Mutants of a nanobody against nitrogen regulatory protein P-II

Target, nitrogen regulatory protein P-II from Alphaproteobacteria: MTAFELSLHRLRKIEIVVRAEDHHMVEDLLEASGIGGWTKIRDVAGMGHSGFHQGKTIFNDQTGLVMYVGVAESKVISDVARGLSRLFETRAGVTFLSDVEVIRSDYFATHETVAR

Starting nanobody, numbered sequentially along its chain: EVQLVESGGGVVQPGGSLRLSCAASGFTFEFFNFHWVRQAPGKGPEWVSSISWFENTTLYADSVKGRFTISRDNSKNTLYLQMNSLRPEDTALYYCARTPMNLFPPGLTMEDFTYSSQGTLVTVSS

Structure prediction before any mutation:
Amino acid sequence: MTAFELSLHRLRKIEIVVRAEDHHMVEDLLEASGIGGWTKIRDVAGMGHSGFHQGKTIFNDQTGLVMYVGVAESKVISDVARGLSRLFETRAGVTFLSDVEVIRSDYFATHETVAR
Amino acid sequence: EVQLVESGGGVVQPGGSLRLSCAASGFTFEFFNFHWVRQAPGKGPEWVSSISWFENTTLYADSVKGRFTISRDNSKNTLYLQMNSLRPEDTALYYCARTPMNLFPPGLTMEDFTYSSQGTLVTVSS
Repeated sequence: MTAFELSLHRLRKIEIVVRAEDHHMVEDLLEASGIGGWTKIRDVAGMGHSGFHQGKTIFNDQTGLVMYVGVAESKVISDVARGLSRLFETRAGVTFLSDVEVIRSDYFATHETVAR
Repeated sequence: EVQLVESGGGVVQPGGSLRLSCAASGFTFEFFNFHWVRQAPGKGPEWVSSISWFENTTLYADSVKGRFTISRDNSKNTLYLQMNSLRPEDTALYYCARTPMNLFPPGLTMEDFTYSSQGTLVTVSS
């Protein structure tokens, strides 16, 4: 940054909510994707209409949820989403995709795919 | 603790067939791309074939197209290479390798791969 002005970069964000017992599958997927990092939020509570007993779930469920937040280039996030689509065939979970701008684009960099 | 262990090499006559296997452990097999790379005596490594993690897209070096078939069985954590119509120039030490999702040919270098440690020797001679 040659000036002290704010530099914003466009990337993709993925949010992943799964049962706590399934954490290792999501973490393996994130690792395999080459994503540079993620944030894990433990002890998440929520209500799913189709997969989590039709009740209203508030907080501190012992079979509770974990949430992952990752930001990366579109290709990386697309690969993560494809892996989640496969996992969700047999496991309960949801994911949300969005466009974001980030200040520290180098912090979210992943292993570059080299065309040759 | 990533481990890739090959088997199925041996000595075979020209025109013969072999099937190589690569058993994987220590990681979630289904989330990786897999490859076969070979090294003939006194030569550099040569990429042979790749199979993608998602849709099982396959790619082959021109030298093996139509003779070799790469496949994977995610339920057994195993990668395969069916080698038919073998030729003396196929003689090499064969390694299996993996790459992350975003690294798939073309455009990879040999440093992009995570290799098995030993390889399995294929010798084609009459």

Nothing here has been assayed; all structures and effects on binding are computed predictions.

Would a mutant with phenylalanine 31 to arginine and methionine 101 to glycine be expected to bind less well than the starting nanobody, the first incumbent?

Result: Yes, far weaker binding is predicted. Originally, Phe31 lies against the target's Asp28 and Leu29, and Met101 against its Leu29, Ala32, Ser33 and Asp79. The mutant cannot be placed reliably. Losing two hydrophobic side chains is a likely cause, though their shares cannot be separated.

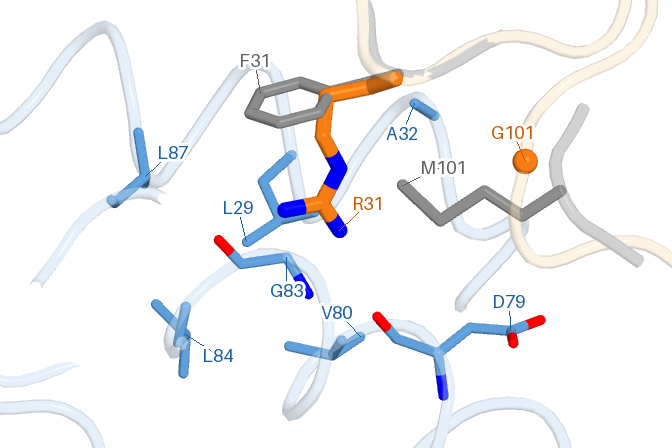
Phenylalanine 31 to arginine and methionine 101 to glycine, overlaid on the earlier pose, with old side chains gray, new ones orange and target residues, including Leu29, Ala32 and Asp79, blue. Each close-up shows one of several predicted models, with close polar atoms joined by dashes; only those that persist from model to model count as bonds in the text.

Can you tell whether phenylalanine 31 to leucine improves or worsens predicted binding?

Result: It greatly worsens predicted binding. Where Phe31 rests on the target helix at Asp28 and Leu29, the leucine mutant has no dependable pose. Leucine is also hydrophobic, so the site probably needs the breadth or flat shape of the ring. The starting design remains the incumbent.

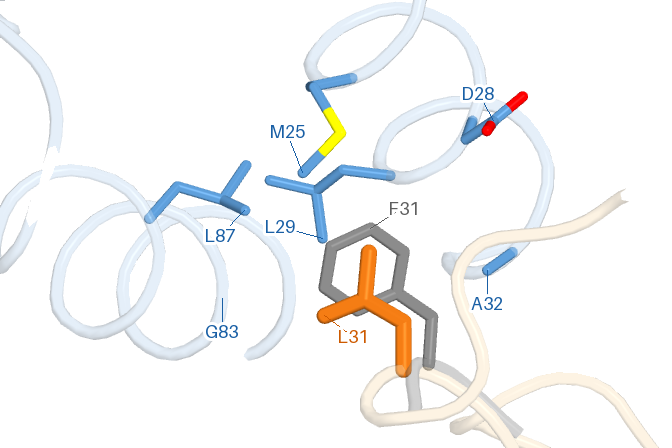
Phenylalanine 31 to leucine, with target Met25, Asp28, Leu29 and Gly83.

Can you predict the effect of proline 106 to glutamate on complex formation?

Result: Complex formation is predicted to be disfavoured. Pro106 has no lasting contact with the target, and the mutant's placement is uncertain, so contacts offer no explanation. Proline restricts the backbone and may help shape the binder loop that carries Met101.

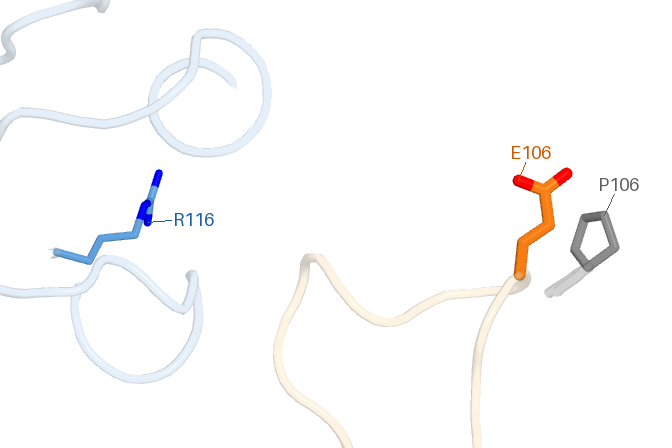
Proline 106 to glutamate, with target Arg116.

Would a mutant with phenylalanine 34 to methionine and asparagine 102 to histidine be expected to bind less well than the incumbent?

Result: No; better binding is predicted, and both mutations are carried forward. Binder position 34 makes no steady contact before or after. Asn102 makes none either, whereas His102 grazes the target's Ser33, Gly34, Lys75 and Asp79. Elsewhere, the binder's Glu30 gains a salt bridge and a backbone hydrogen bond with target Arg86. These may account for the gain, but neither mutation can be credited alone.

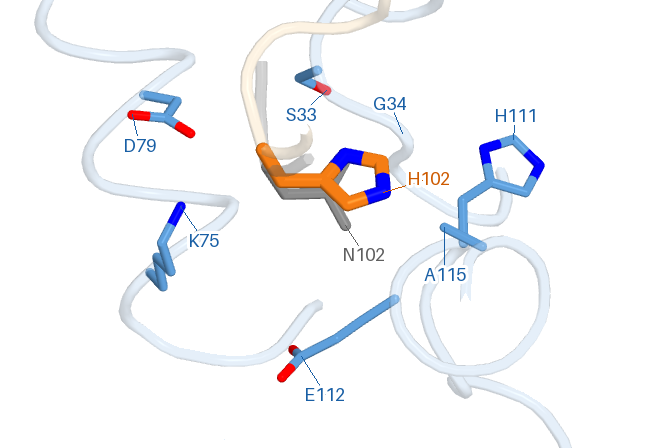
Asparagine 102 to histidine, with target Ser33, Gly34, Lys75 and Asp79.

Does phenylalanine 32 to methionine improve or worsen predicted binding?

Result: It worsens predicted binding and is not kept. The binder's Phe32 sits against the target's Ala32, which methionine hardly reaches. Although binder Phe31 picks up target Leu87, Thr28 loses its packing against target Asp28 and Glu30 its salt bridge to target Arg86. A rigid ring probably covers alanine's small methyl group better than a flexible chain does.

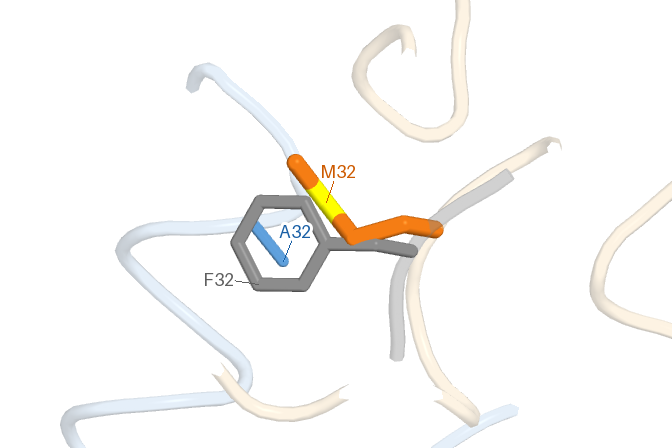
Phenylalanine 32 to methionine, with target Ala32.

What do you predict for complex formation with phenylalanine 31 to valine and leucine 108 to glutamine?

Result: Complex formation is predicted to be strongly disfavoured, and no trustworthy pose emerges. Valine is much shorter than the ring that meets the target's Asp28 and Leu29, while the binder's Leu108 has no regular contact to lose. The earlier leucine mutant makes position 31 the likelier cause, without excluding an effect of Gln108.

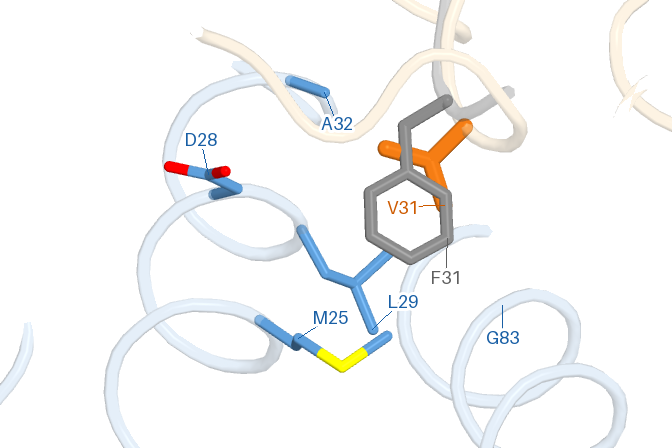
Phenylalanine 31 to valine, with target Met25, Asp28, Leu29 and Gly83.

Would the threonine 109 to glycine mutant be expected to bind less well than the incumbent?

Result: Yes, weaker binding is predicted. Neither residue keeps in touch with the target, so the contacts do not explain this. Glycine allows the backbone more freedom, which might make the loop costlier to hold in its bound shape.

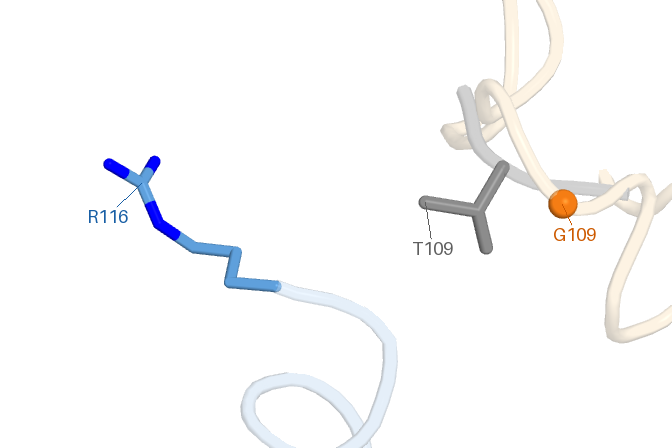
Threonine 109 to glycine, with target Arg116.

Can you tell whether phenylalanine 27 to tryptophan improves or worsens predicted binding?

Result: It improves predicted binding, and this mutant becomes the incumbent. Phe27 has no stable target contact, while the larger Trp27 brushes the target's Asp28. Meanwhile, binder Met101 stops packing against target Leu29. So light a new contact hardly explains the gain; the bigger ring may instead brace the binder loop bearing Thr28, Phe31 and Phe32.

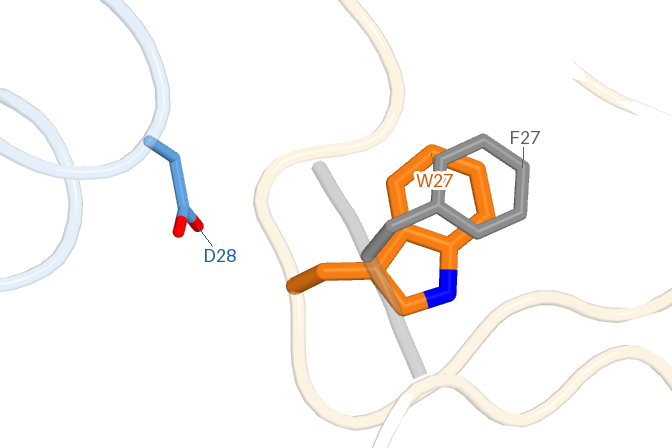
Phenylalanine 27 to tryptophan, with target Asp28.

What effect on complex formation do you predict for leucine 103 to phenylalanine?

Result: It is predicted to leave complex formation about the same, so the incumbent stays. Leu103 only skims Val114 and Ala115 near the end of the target chain, and Phe103 holds no steady contact. That marginal touch seems to contribute little.

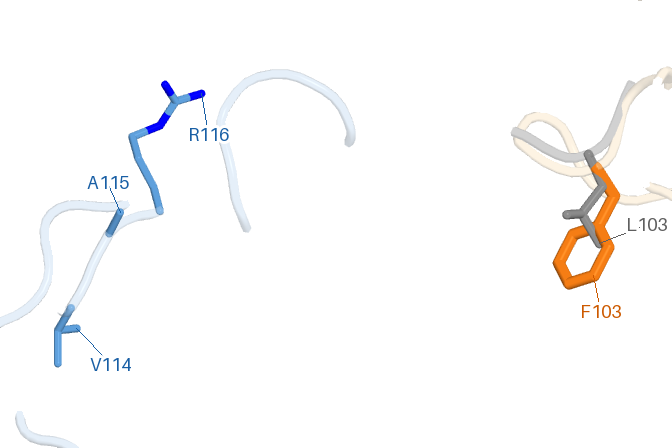
Leucine 103 to phenylalanine, with target Val114, Ala115 and Arg116.

Would the proline 100 to leucine mutant be expected to bind less well than the incumbent?

Result: No; better binding is predicted, and Leu100 joins the incumbent. Proline only just reaches the target's Ala32, whereas leucine packs against it. The binder's Phe32 and Met101 already meet this alanine, so the longer hydrophobic side chain plausibly helps shield it from water.

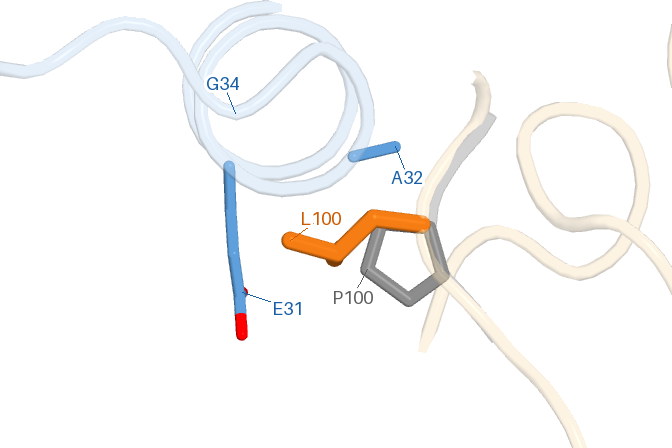
Proline 100 to leucine, with target Glu31, Ala32 and Gly34.

Do glutamate 30 to methionine and phenylalanine 54 to tyrosine together improve or worsen predicted binding?

Result: Neither; the pair looks neutral in the prediction and is not kept. Glu30's packing and backbone hydrogen bond with target Arg86 give way to a faint contact between Met30 and target Leu87. Tyr54 retains phenylalanine's contacts with target Arg82 and Arg86 and adds packing against the latter. Binder Trp53 loses its contact with target Asp79 and its backbone hydrogen bond to Arg86. The changes may offset one another, or these contacts may matter little.

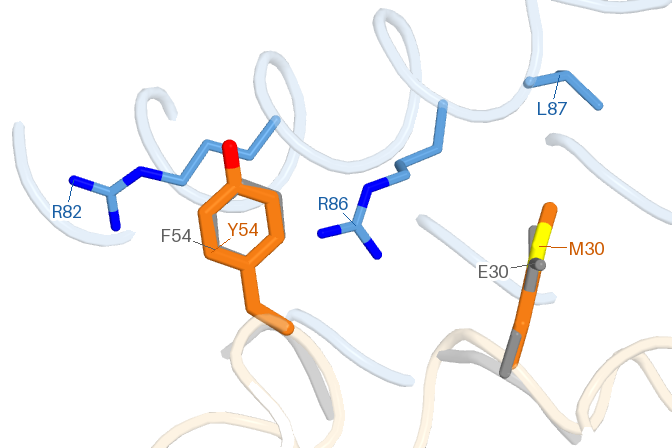
Phenylalanine 54 to tyrosine and glutamate 30 to methionine, with target Arg82, Arg86 and Leu87.

Can you predict how tryptophan 27 to histidine affects complex formation?

Result: Complex formation is predicted to be disfavoured, so Trp27 stays. Both rings lightly touch the target's Asp28. The mutant even gains contacts: binder Met101 meets target Leu29, while binder Leu103 packs against target Arg116 and binder Asp112 forms a salt bridge with it. Contacts therefore leave the decline unexplained, though a smaller, more polar ring may support the loop less well.

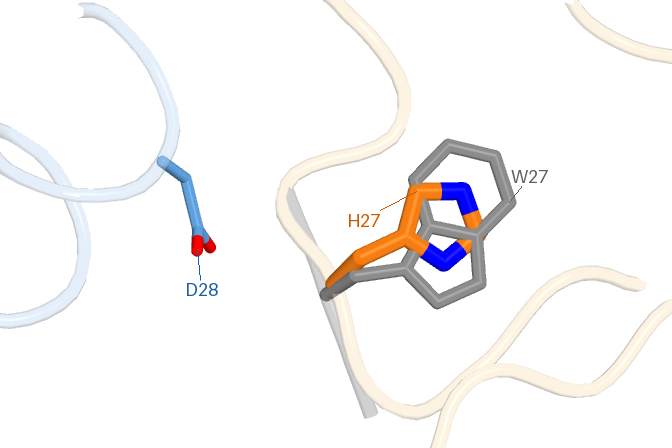
Tryptophan 27 to histidine, with target Asp28.

Would a mutant with phenylalanine 54 to tyrosine and leucine 100 to tyrosine be expected to bind less well than the incumbent?

Result: Yes, weaker binding is predicted. Like phenylalanine, Tyr54 lies against target Arg82 and makes a backbone hydrogen bond to target Arg86. Tyr100 keeps leucine's contact with target Ala32 and extends to the neighbouring Glu31. Since Tyr54 also appears in a neutral pair, the bulkier, more polar residue at 100 is the likelier cause, but neither mutation is tested alone.

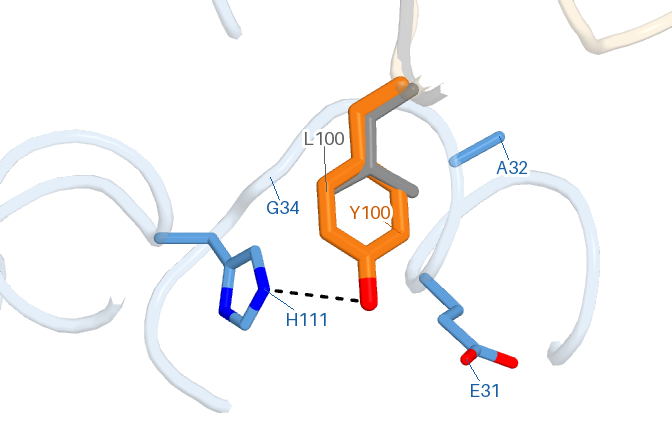
Leucine 100 to tyrosine, with target Glu31, Ala32, Gly34 and His111.

Can you tell whether phenylalanine 54 to leucine improves or worsens predicted binding?

Result: Neither; predicted binding is about the same, and the incumbent keeps Phe54. Leucine still rests against target Arg82 but lacks the backbone hydrogen bond to target Arg86. The binder's Trp53 trades packing against target Asp79 for Arg86. Covering the hydrocarbon stretch of Arg82 apparently does not require an aromatic ring.

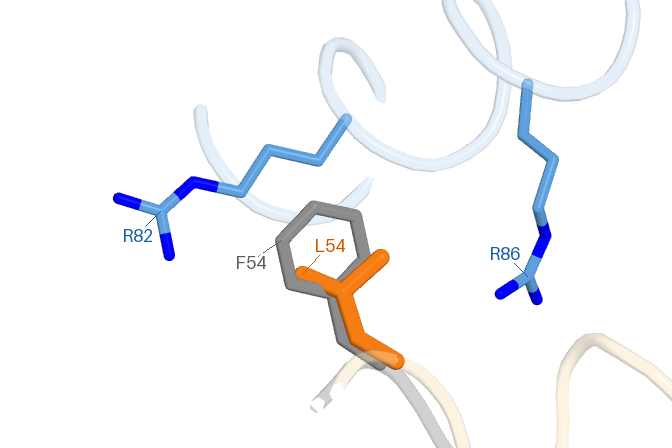
Phenylalanine 54 to leucine, with target Arg82 and Arg86.

What do you predict for complex formation with phenylalanine 31 to tryptophan and phenylalanine 32 to valine?

Result: Complex formation is predicted to be strongly disfavoured. The incumbent's Phe31 fits against target Leu29 and Gly83; Trp31 instead meets target Met25, Asp28 and Leu29, and Val32 keeps only a trace of Phe32's contact with target Ala32. The binder shifts, and although its Met101 regains Leu29, it loses Glu30's backbone hydrogen bond to target Arg86, Trp53's packing against target Asp79 and Arg98's salt bridge to target Glu31. Too much bulk at 31, too little at 32, or both could be responsible.

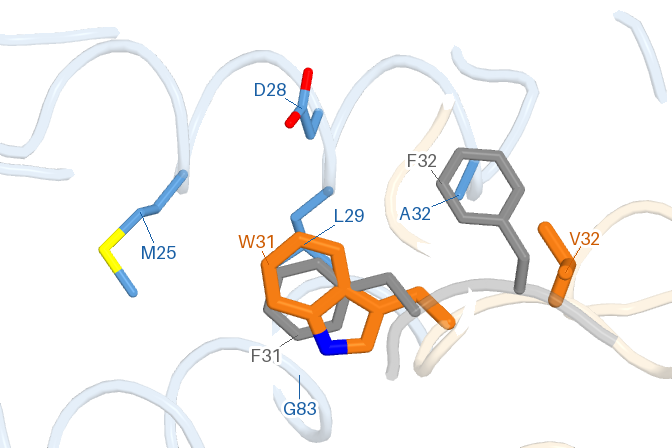
Phenylalanine 31 to tryptophan and phenylalanine 32 to valine, with target Met25, Asp28, Leu29, Ala32 and Gly83.

Would a mutant with threonine 28 to tyrosine and methionine 101 to tyrosine be expected to bind less well than the incumbent?

Result: Yes, far weaker binding is predicted. Tyr28 spreads over the target's His24, Met25 and Asp28 but loses threonine's side-chain hydrogen bond to Asp28. Tyr101 lies against target Gly34, giving up methionine's packing against Ala32, Ser33 and Asp79. Both positions keep their backbone hydrogen bonds. Binder Leu100 slips from target Ala32 to Glu31, while binder Phe31 and Phe54 gain packing against target Met25 and Arg86, respectively. These additions seem a poor exchange for the fit around Ala32, though either mutation could drive the loss.

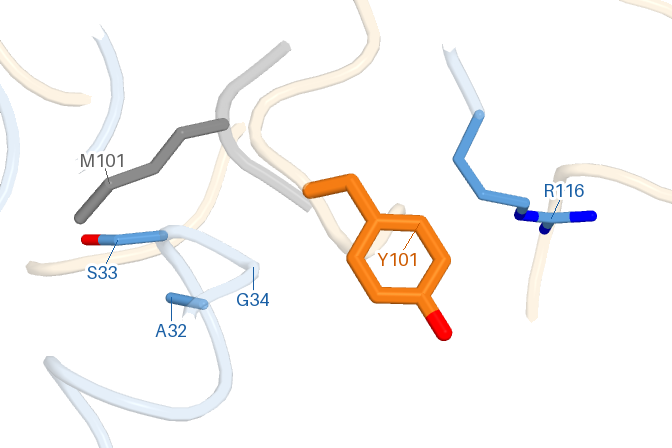
Methionine 101 to tyrosine, with the old binder overlaid on the new pose beside target Ala32, Ser33 and Gly34.

Do phenylalanine 32 to leucine and phenylalanine 54 to glutamine together improve or worsen predicted binding?

Result: They greatly worsen predicted binding. Leu32 still sits against target Ala32, but polar Gln54 merely grazes target Arg82 and Arg86, losing phenylalanine's packing and backbone hydrogen bond. The binder also loses Glu30's backbone hydrogen bond to Arg86, Trp53's contact with target Asp79 and Arg98's salt bridge to target Glu31, despite new packing by its Trp27, Trp53 and Met101. Poorer cover of Arg82 and the missing ring at binder position 32 may both contribute.

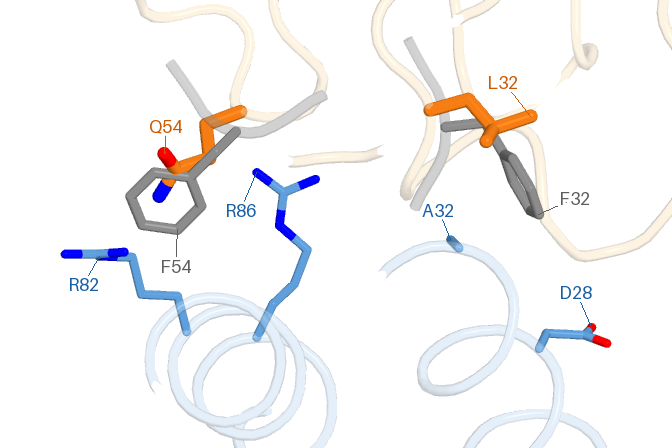
Phenylalanine 54 to glutamine and phenylalanine 32 to leucine, with target Asp28, Ala32, Arg82 and Arg86.

Can you predict the effect of methionine 101 to serine on complex formation?

Result: Complex formation is predicted to be strongly disfavoured. Serine keeps the backbone-to-backbone hydrogen bond with target Ala32 and the contact with target Asp79, even adding a hydrogen bond there, but it no longer packs against Ala32 or Ser33. Binder Phe31 moves from target Gly83 to Met25, and binder His102 gains a hydrogen bond to the backbone of target Ser33. The new polar bonds, which compete with water, probably cannot replace methionine's long hydrophobic side chain.

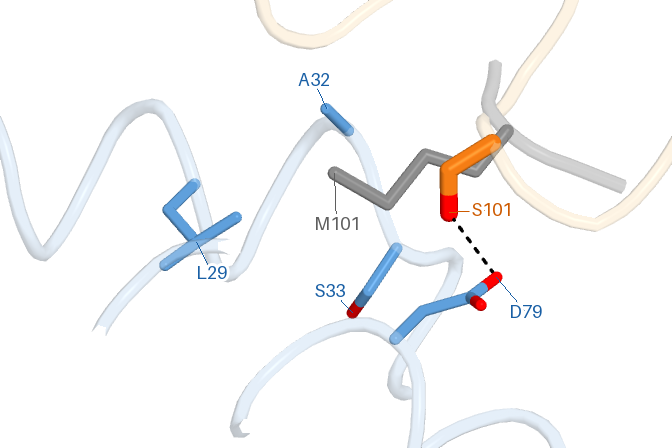
Methionine 101 to serine, with target Leu29, Ala32, Ser33 and Asp79.

The best design overall carries phenylalanine 27 to tryptophan, phenylalanine 34 to methionine, proline 100 to leucine and asparagine 102 to histidine. It is predicted to bind far better than the start, with a confidently modelled interface.

Final nanobody: EVQLVESGGGVVQPGGSLRLSCAASGWTFEFFNMHWVRQAPGKGPEWVSSISWFENTTLYADSVKGRFTISRDNSKNTLYLQMNSLRPEDTALYYCARTLMHLFPPGLTMEDFTYSSQGTLVTVSS

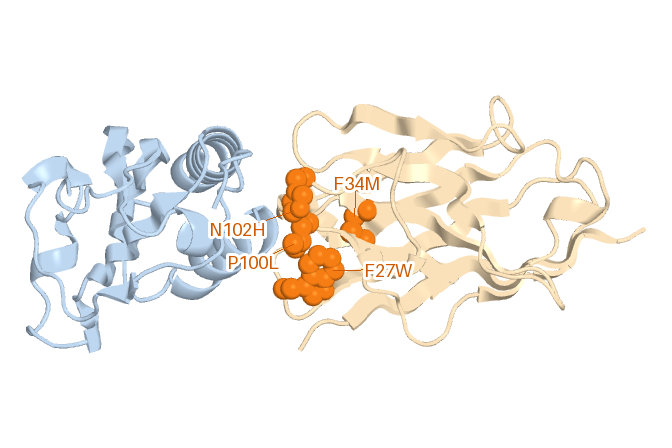
The whole final complex, with the target pale blue, the binder pale orange and side chains that differ from the start as orange spheres.

The predictions favour a binder that lays hydrophobic side chains across two helical stretches of this target, Asp28 to Ser33 and Asp79 to Arg86. They favour phenylalanine at binder position 31, against target Leu29 and Gly83, and methionine at 101, reaching from target Ala32 to Asp79. Phenylalanine at 32 and leucine at 100 complete the cover of Ala32. The binder's Trp53, never varied, spans target Asp79, Arg82 and Gly83, while position 54 accepts phenylalanine or leucine, and perhaps tyrosine, against Arg82.

Around this core, the modelled polar links join binder Thr28 to target Asp28, binder Arg98 to target Glu31 and binder Glu30 to target Arg86, though the last appears replaceable. Tryptophan at 27 and the pairing of Met34 with His102 are also favoured, despite little direct contact with the target.

The predictions argue against smaller or polar replacements at binder positions 31, 32 and 101, and for keeping Pro106 and Thr109, which may shape their loop. On the less certain evidence of paired mutations, they also discourage glutamine at 54, tryptophan at 31 and tyrosine at 28, 100 or 101. Extra contacts at the rim do not appear to make up for a poorer fit in the core.